# Nanobody edits against a GSKIP domain-containing protein

The target is a GSKIP domain-containing protein from Fomitopsidaceae.

Target sequence: MDCQQTVAPSSSVSGSPHSLPDAFPGGELLNALKEHSFGISHYGILRTSPHEAKARVVLLEENVVTVLLTTDGYSIADGDECRGGTFESLEDLLAAVSPRFVESRQQSLIAKLQLLAESEDRQKEI

Starting nanobody, numbered sequentially along the chain: QVQLQESGGGLVQAGGSLRLSCAASGSIFSLKPVGWYRQAPGKQREFVAISTRKGSDYAGSVKGRFTISRDNAKNTVYLQMNSLEPEDTAVYYCNVSWDGEQYWGQGTQVTVSA

Folding the sequences together gives this model.
Amino acid sequence: MDCQQTVAPSSSVSGSPHSLPDAFPGGELLNALKEHSFGISHYGILRTSPHEAKARVVLLEENVVTVLLTTDGYSIADGDECRGGTFESLEDLLAAVSPRFVESRQQSLIAKLQLLAESEDRQKEI
Amino acid sequence: QVQLQESGGGLVQAGGSLRLSCAASGSIFSLKPVGWYRQAPGKQREFVAISTRKGSDYAGSVKGRFTISRDNAKNTVYLQMNSLEPEDTAVYYCNVSWDGEQYWGQGTQVTVSA
Repeated sequence: MDCQQTVAPSSSVSGSPHSLPDAFPGGELLNALKEHSFGISHYGILRTSPHEAKARVVLLEENVVTVLLTTDGYSIADGDECRGGTFESLEDLLAAVSPRFVESRQQSLIAKLQLLAESEDRQKEI
Repeated sequence: QVQLQESGGGLVQAGGSLRLSCAASGSIFSLKPVGWYRQAPGKQREFVAISTRKGSDYAGSVKGRFTISRDNAKNTVYLQMNSLEPEDTAVYYCNVSWDGEQYWGQGTQVTVSA
């Protein structure tokens, strides 16, 4: 008996917390910065709106840039001006402007692979 | 856990000065960028100043009036605010990024009366 409809599913999405940043572009920018924090020195969200999100980012090179996210993608803003091209992801933007981000990404990957290898070594037979 | 505490806010008349302090637990500030941001009621948080290893950077609206400095021995960063204007009224926050996360203090209120 398939009785999935015991109660109206009107509350089936009631677990969508309003306190979480879930809107593009603000939520996406924050999540991207968190995901790539291994490769940046500092970030702080400046502002968000339905149409744009901005963050101040200090690169590992210690240069300060303002990252802008809109429906056109990721770019670097200089005050009210957008400079350079647009990128599909924050990773692509960072890789284009920060050689040390690229190095840090490689080291992060190497470290994860080493942890996996050490875990397999601890599974030795006796 | 990183803990930040701002202090030094208060009520001051236009043209006055205040010095804000941001203290952290442990030696987290050594060589790390530390930023100051502010948020007025009904407005979005805006960048004020940041101290990096290459120097300091300021929002245009505060350049020449505000000075960020740090004392690594005290694990404290300062924001000297001179020539204050009513438009500077806001809650001021410091922050640092550590271990992939942003850490913000609770904020200190600055109120500038005409």

All structures and binding outcomes here are computed predictions rather than measurements.

## 1. P33K

The edit P33K, in the binder's CDR1, makes predicted binding far weaker. P33 rests against target S41, H42 and V58, whereas the lysine variant cannot be placed reliably. A long, charged side chain probably suits this strand surface less well than a compact ring.

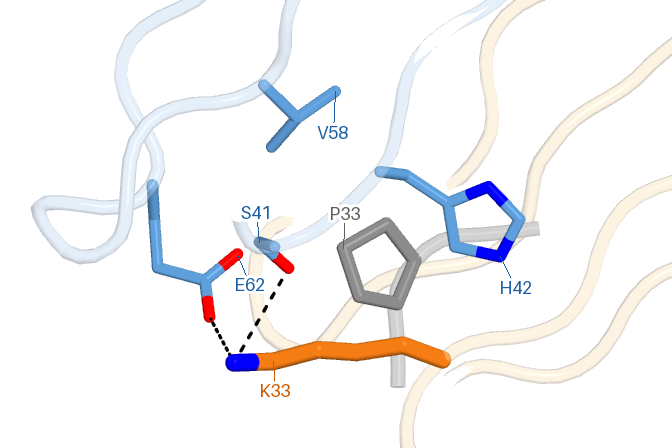
P33K near target S41, H42, V58 and E62, with the old side chain gray, the new one orange and target residues blue. Only one of the repeated predictions is pictured each time, with dashes for its possible hydrogen bonds; a bond that most other predictions lack is treated as absent in the text.

## 2. G35F

G35F, also in CDR1, is computed to be strongly unfavorable. The glycine only grazes target H42, and with phenylalanine the docking becomes uncertain. A rigid, nonpolar ring may be a poor match for the space beside target H42 and R56.

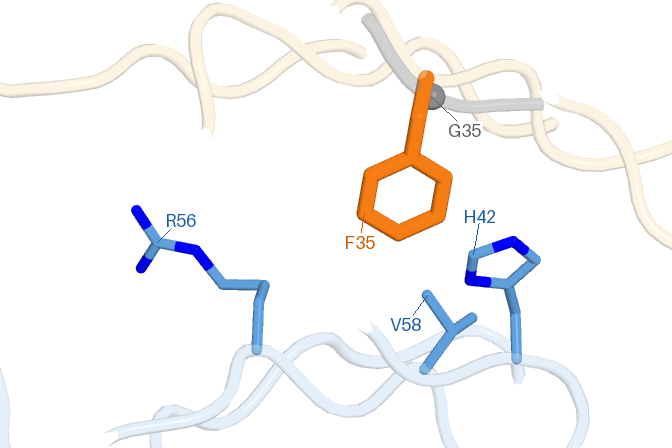
G35F beside target H42, R56 and V58.

## 3. E101Y

With E101Y in CDR3, computed binding is essentially unchanged. The glutamate only brushes target K34 and Y43, and the tyrosine finds no lasting partner, so little seems to be lost or gained. The starting design is retained.

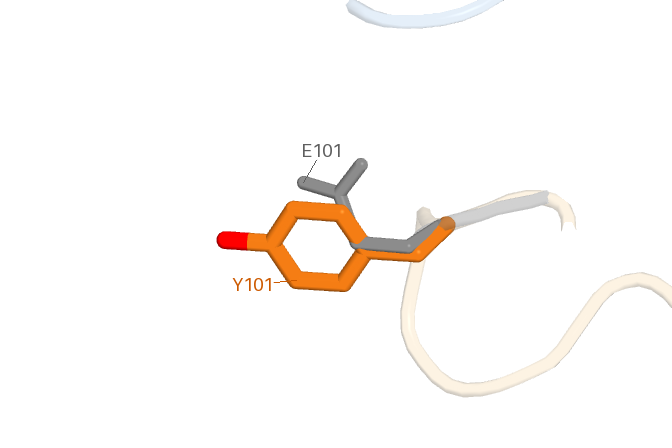
E101Y, with the old binder laid onto the new pose and no target residue close enough to draw.

## 4. N95S and V96L

Together, the CDR3 edits N95S and V96L rank about level with the starting design. Serine gives up the hydrogen bond from N95 to target H42, while leucine, like valine, hardly reaches that residue. Binder R45, Y93 and W104 gain contact with target P17, which may offset the loss. Neither edit is kept.

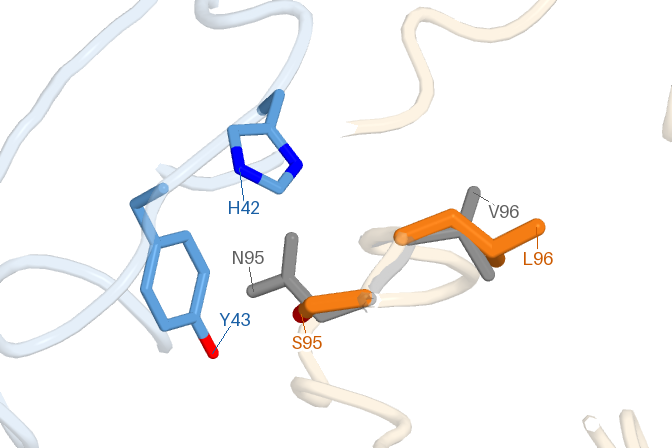
N95S and V96L near target H42 and Y43, with the old binder laid onto the new pose.

## 5. Q102W

Q102W, in CDR3, is predicted to diminish binding. The glutamine lies against target Y43, but the tryptophan variant has no dependable binding mode. The large indole may be hard to accommodate along this strand.

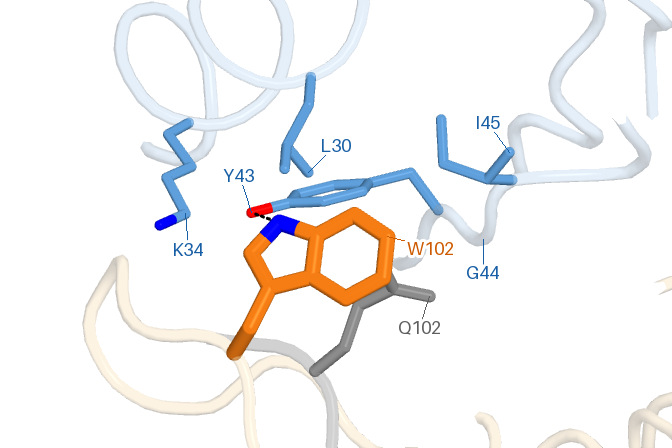
Q102W among target L30, K34, Y43, G44 and I45.

## 6. G35E and G100F

Computed binding goes up when G35E in CDR1 is combined with G100F in CDR3. Where glycine offered almost nothing, E35 hydrogen-bonds to target H42 and forms a salt bridge with target R56, lying against both. A flexible acid suits this polar, positively charged site. F100 replaces the glycine's backbone hydrogen bond to target S37 with packing against the same residue.

Elsewhere, binder Q44 gains a hydrogen bond to target R47, and binder R45 and Y93 reach target P17. Binder P33 loses target S41, and binder I50 draws away from target H42 and V58. This variant alone cannot apportion credit between the edits, and both enter the best design so far.

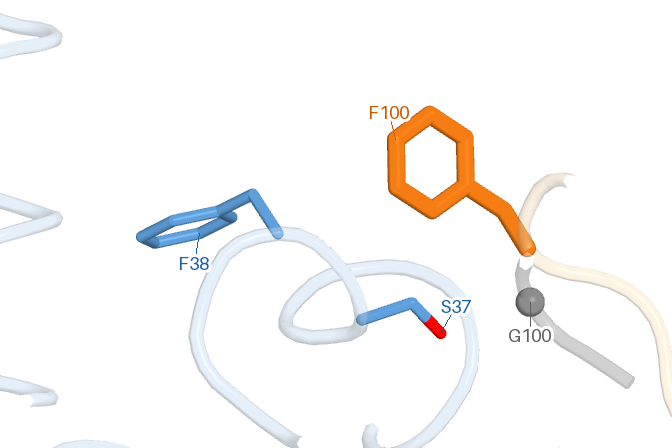
G100F beside target S37 and F38.

## 7. T52H and V96R

The variant with T52H in CDR2 and V96R in CDR3 ranks far worse. Binder T52 and V96 make only glancing contact with target E62 and H42, respectively, yet after their replacement no credible complex emerges. The larger side chains may disturb the binder's loops, but the contacts do not identify a cause.

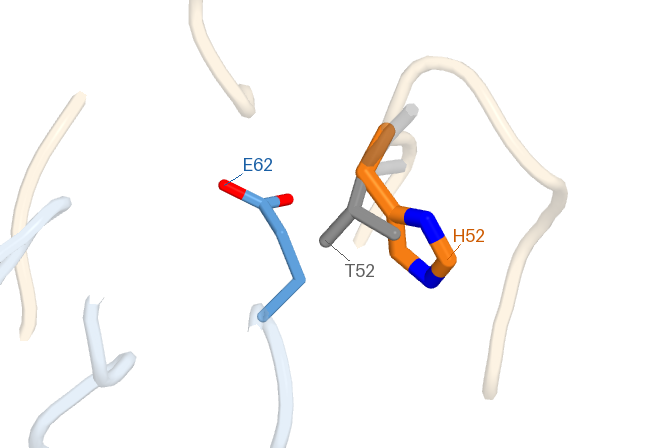
T52H near target E62, with the variant laid onto the earlier design's pose.

## 8. S97T

Predicted binding is stronger with S97T in CDR3. Threonine preserves the serine's hydrogen bonds to target H42 and the backbone of target Y43, and adds packing against Y43. The likely benefit is an extra methyl group gained without sacrificing the hydroxyl. Nearby, binder F100 gains a backbone hydrogen bond to target S37, and binder E101 settles against target K34. The edit is carried forward.

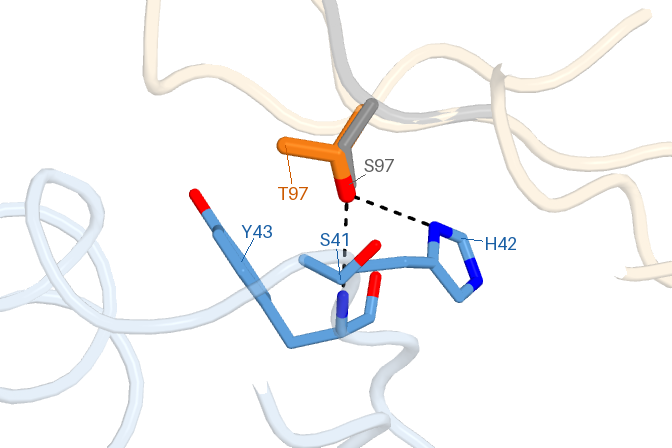
S97T alongside target S41, H42 and Y43.

## 9. P33Q and F100Y

Pairing P33Q in CDR1 with F100Y in CDR3 sends computed binding sharply down. Beforehand, P33 meets target S41, H42 and V58, while F100 lies against target S37 and F38 and hydrogen-bonds through its backbone to target S37 and Y43. The variant's placement is uncertain. Losing the proline is a plausible cause, given P33K, but the tyrosine may also contribute.

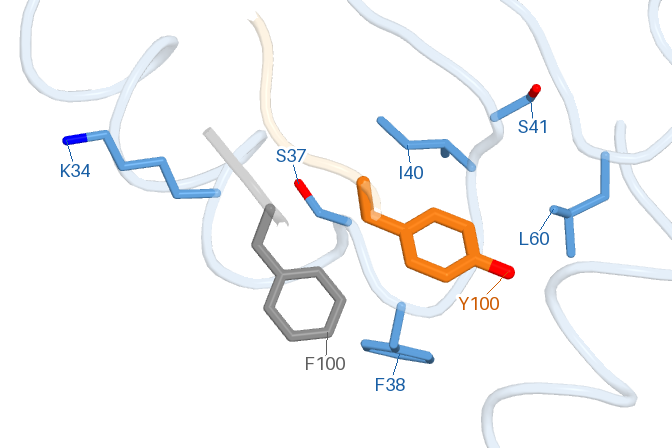
F100Y near target K34, S37, F38 and L60, with the variant laid onto the earlier design's pose.

## 10. F100G

F100G, which restores the original CDR3 glycine, is predicted to boost binding. The ring's contacts with target S37 and F38 disappear, as does the backbone bond to S37, while the backbone bond to target Y43 remains. Fewer contacts do not explain a gain, though glycine may let the loop turn with less strain. The result suggests that G35E drove the improvement in variant 6. This becomes the best design so far.

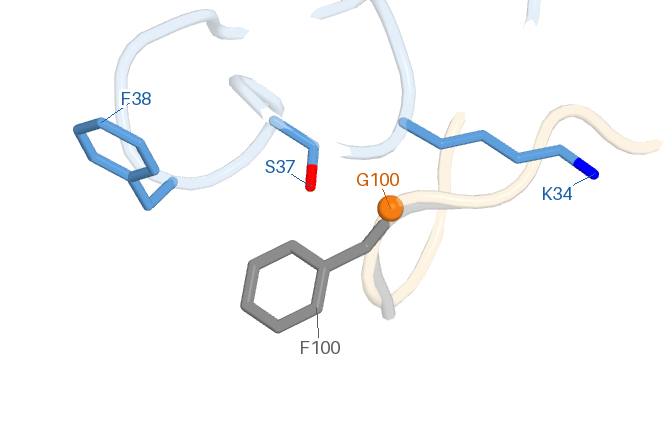
F100G near target K34, S37 and F38.

## 11. V96I and T97H

The CDR3 pair V96I and T97H is computed to be highly unfavorable. V96 is marginal to the interface, but T97 hydrogen-bonds to and lies against both target H42 and Y43. The variant does not dock convincingly. Replacing the small hydroxyl-bearing residue with a ring is the likelier cause, although the edits are not separated.

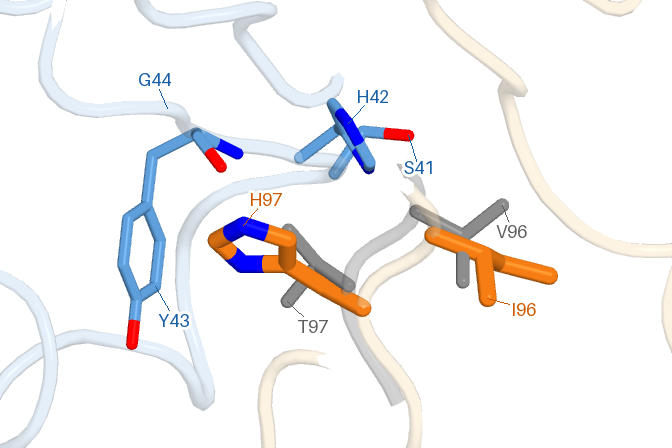
T97H and V96I beside target S41, H42, Y43 and G44.

## 12. N95S

Made alone in CDR3, N95S weakens predicted binding. The shorter serine again loses the asparagine's hydrogen bond to target H42. Binder Q102 also loses its bond to the backbone of target I45, though binder P33 regains target S41. The neutral result in variant 4 may have depended on V96L or on the earlier background, where contacts with target P17 were still to be gained.

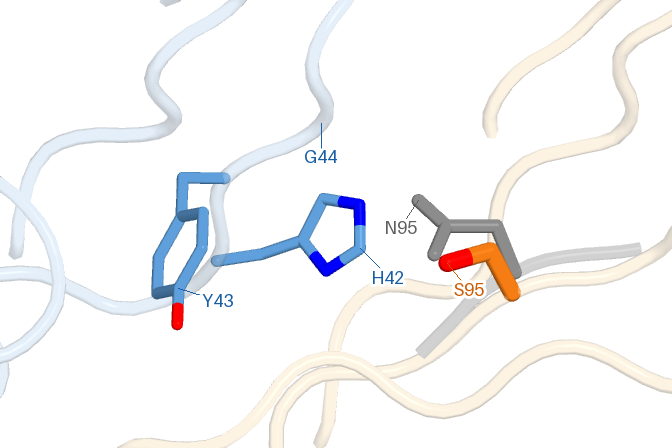
N95S near target H42, Y43 and G44.

## 13. E101L

E101L, in CDR3, leaves predicted binding about where it was. In the best design so far, E101 forms a salt bridge with K34 on a target helix, and leucine keeps the packing without the charge pair. That bridge appears to contribute little, perhaps because it is exposed to water. The glutamate stays.

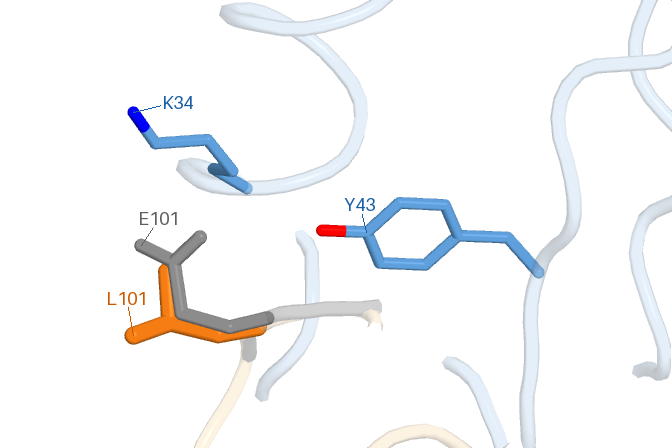
E101L beside target K34 and Y43.

## 14. Q102F

Predicted binding is much weaker with Q102F in CDR3. Phenylalanine still meets target Y43, but the glutamine's hydrogen bond to the backbone of target I45 is lost. The binder also shifts, and its R45, Y93 and W104 all leave target P17. Together with Q102W, this suggests that the site prefers a slender polar side chain to an aromatic one.

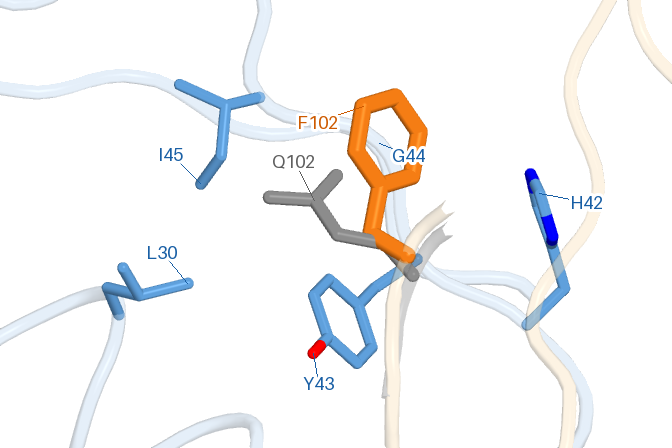
Q102F among target L30, H42, Y43, G44 and I45.

## 15. G100D

The CDR3 variant G100D ranks much worse. Aspartate touches target S37 but lacks the glycine's backbone hydrogen bond to target Y43. Binder Q102 and G105 lose their bonds to target I45 and H18, respectively, and binder E35 loses its packing against target R56. As with phenylalanine, a side chain here may constrain the loop, in this case with wider consequences.

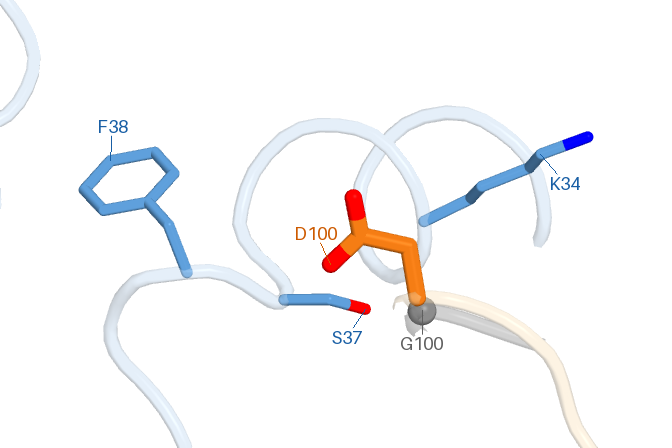
G100D near target K34, S37 and F38.

## 16. I50W and T97Y

Combining I50W in CDR2 with T97Y in CDR3 is predicted to diminish binding severely. I50 only skims target R56, V58 and V64, whereas T97 is closely engaged with target H42 and Y43. The variant has no reliable modelled position. Either ring could crowd the interface, and the result echoes the earlier variant with a ring at binder position 97.

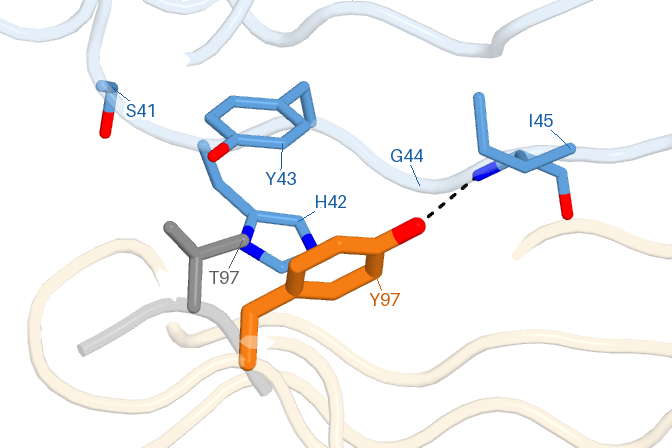
T97Y beside target S41, H42, Y43, G44 and I45.

## What the predictions favor

The best design overall is variant 10, which differs from the start by G35E and S97T. It ranks far better for predicted binding, and its interface is modelled with confidence.

Final sequence: QVQLQESGGGLVQAGGSLRLSCAASGSIFSLKPVEWYRQAPGKQREFVAISTRKGSDYAGSVKGRFTISRDNAKNTVYLQMNSLEPEDTAVYYCNVTWDGEQYWGQGTQVTVSA

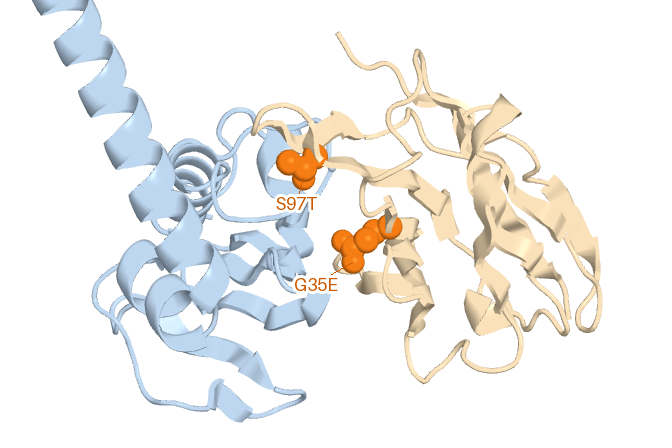
The final complex, with the target pale blue, the binder pale orange and the side chains that differ from the start as orange spheres.

The predictions favor a binder that surrounds target H42 and Y43 with well-fitted polar groups. On the binder, this means glutamate at 35 to join target H42 and R56, asparagine at 95 to bond to H42, and threonine at 97 to combine hydrogen bonding with compact packing. Proline at 33 covers target H42 and V58, glycine at 100 bonds through its backbone to target Y43, and glutamine at 102 reaches the backbone of target I45.

Around this center, binder R45, Y93 and W104 meet target P17, binder Y37 and F47 meet target R56, and binder R53 and K54 meet target E62, although none of these binder positions is edited. Binder position 101 tolerates tyrosine or leucine without a predicted gain.

The predictions disfavor long polar replacements for binder P33, aromatic rings at 35 and 102, and phenylalanine or aspartate at 100. Rings at 97 also appear best avoided, though that evidence comes only from paired edits.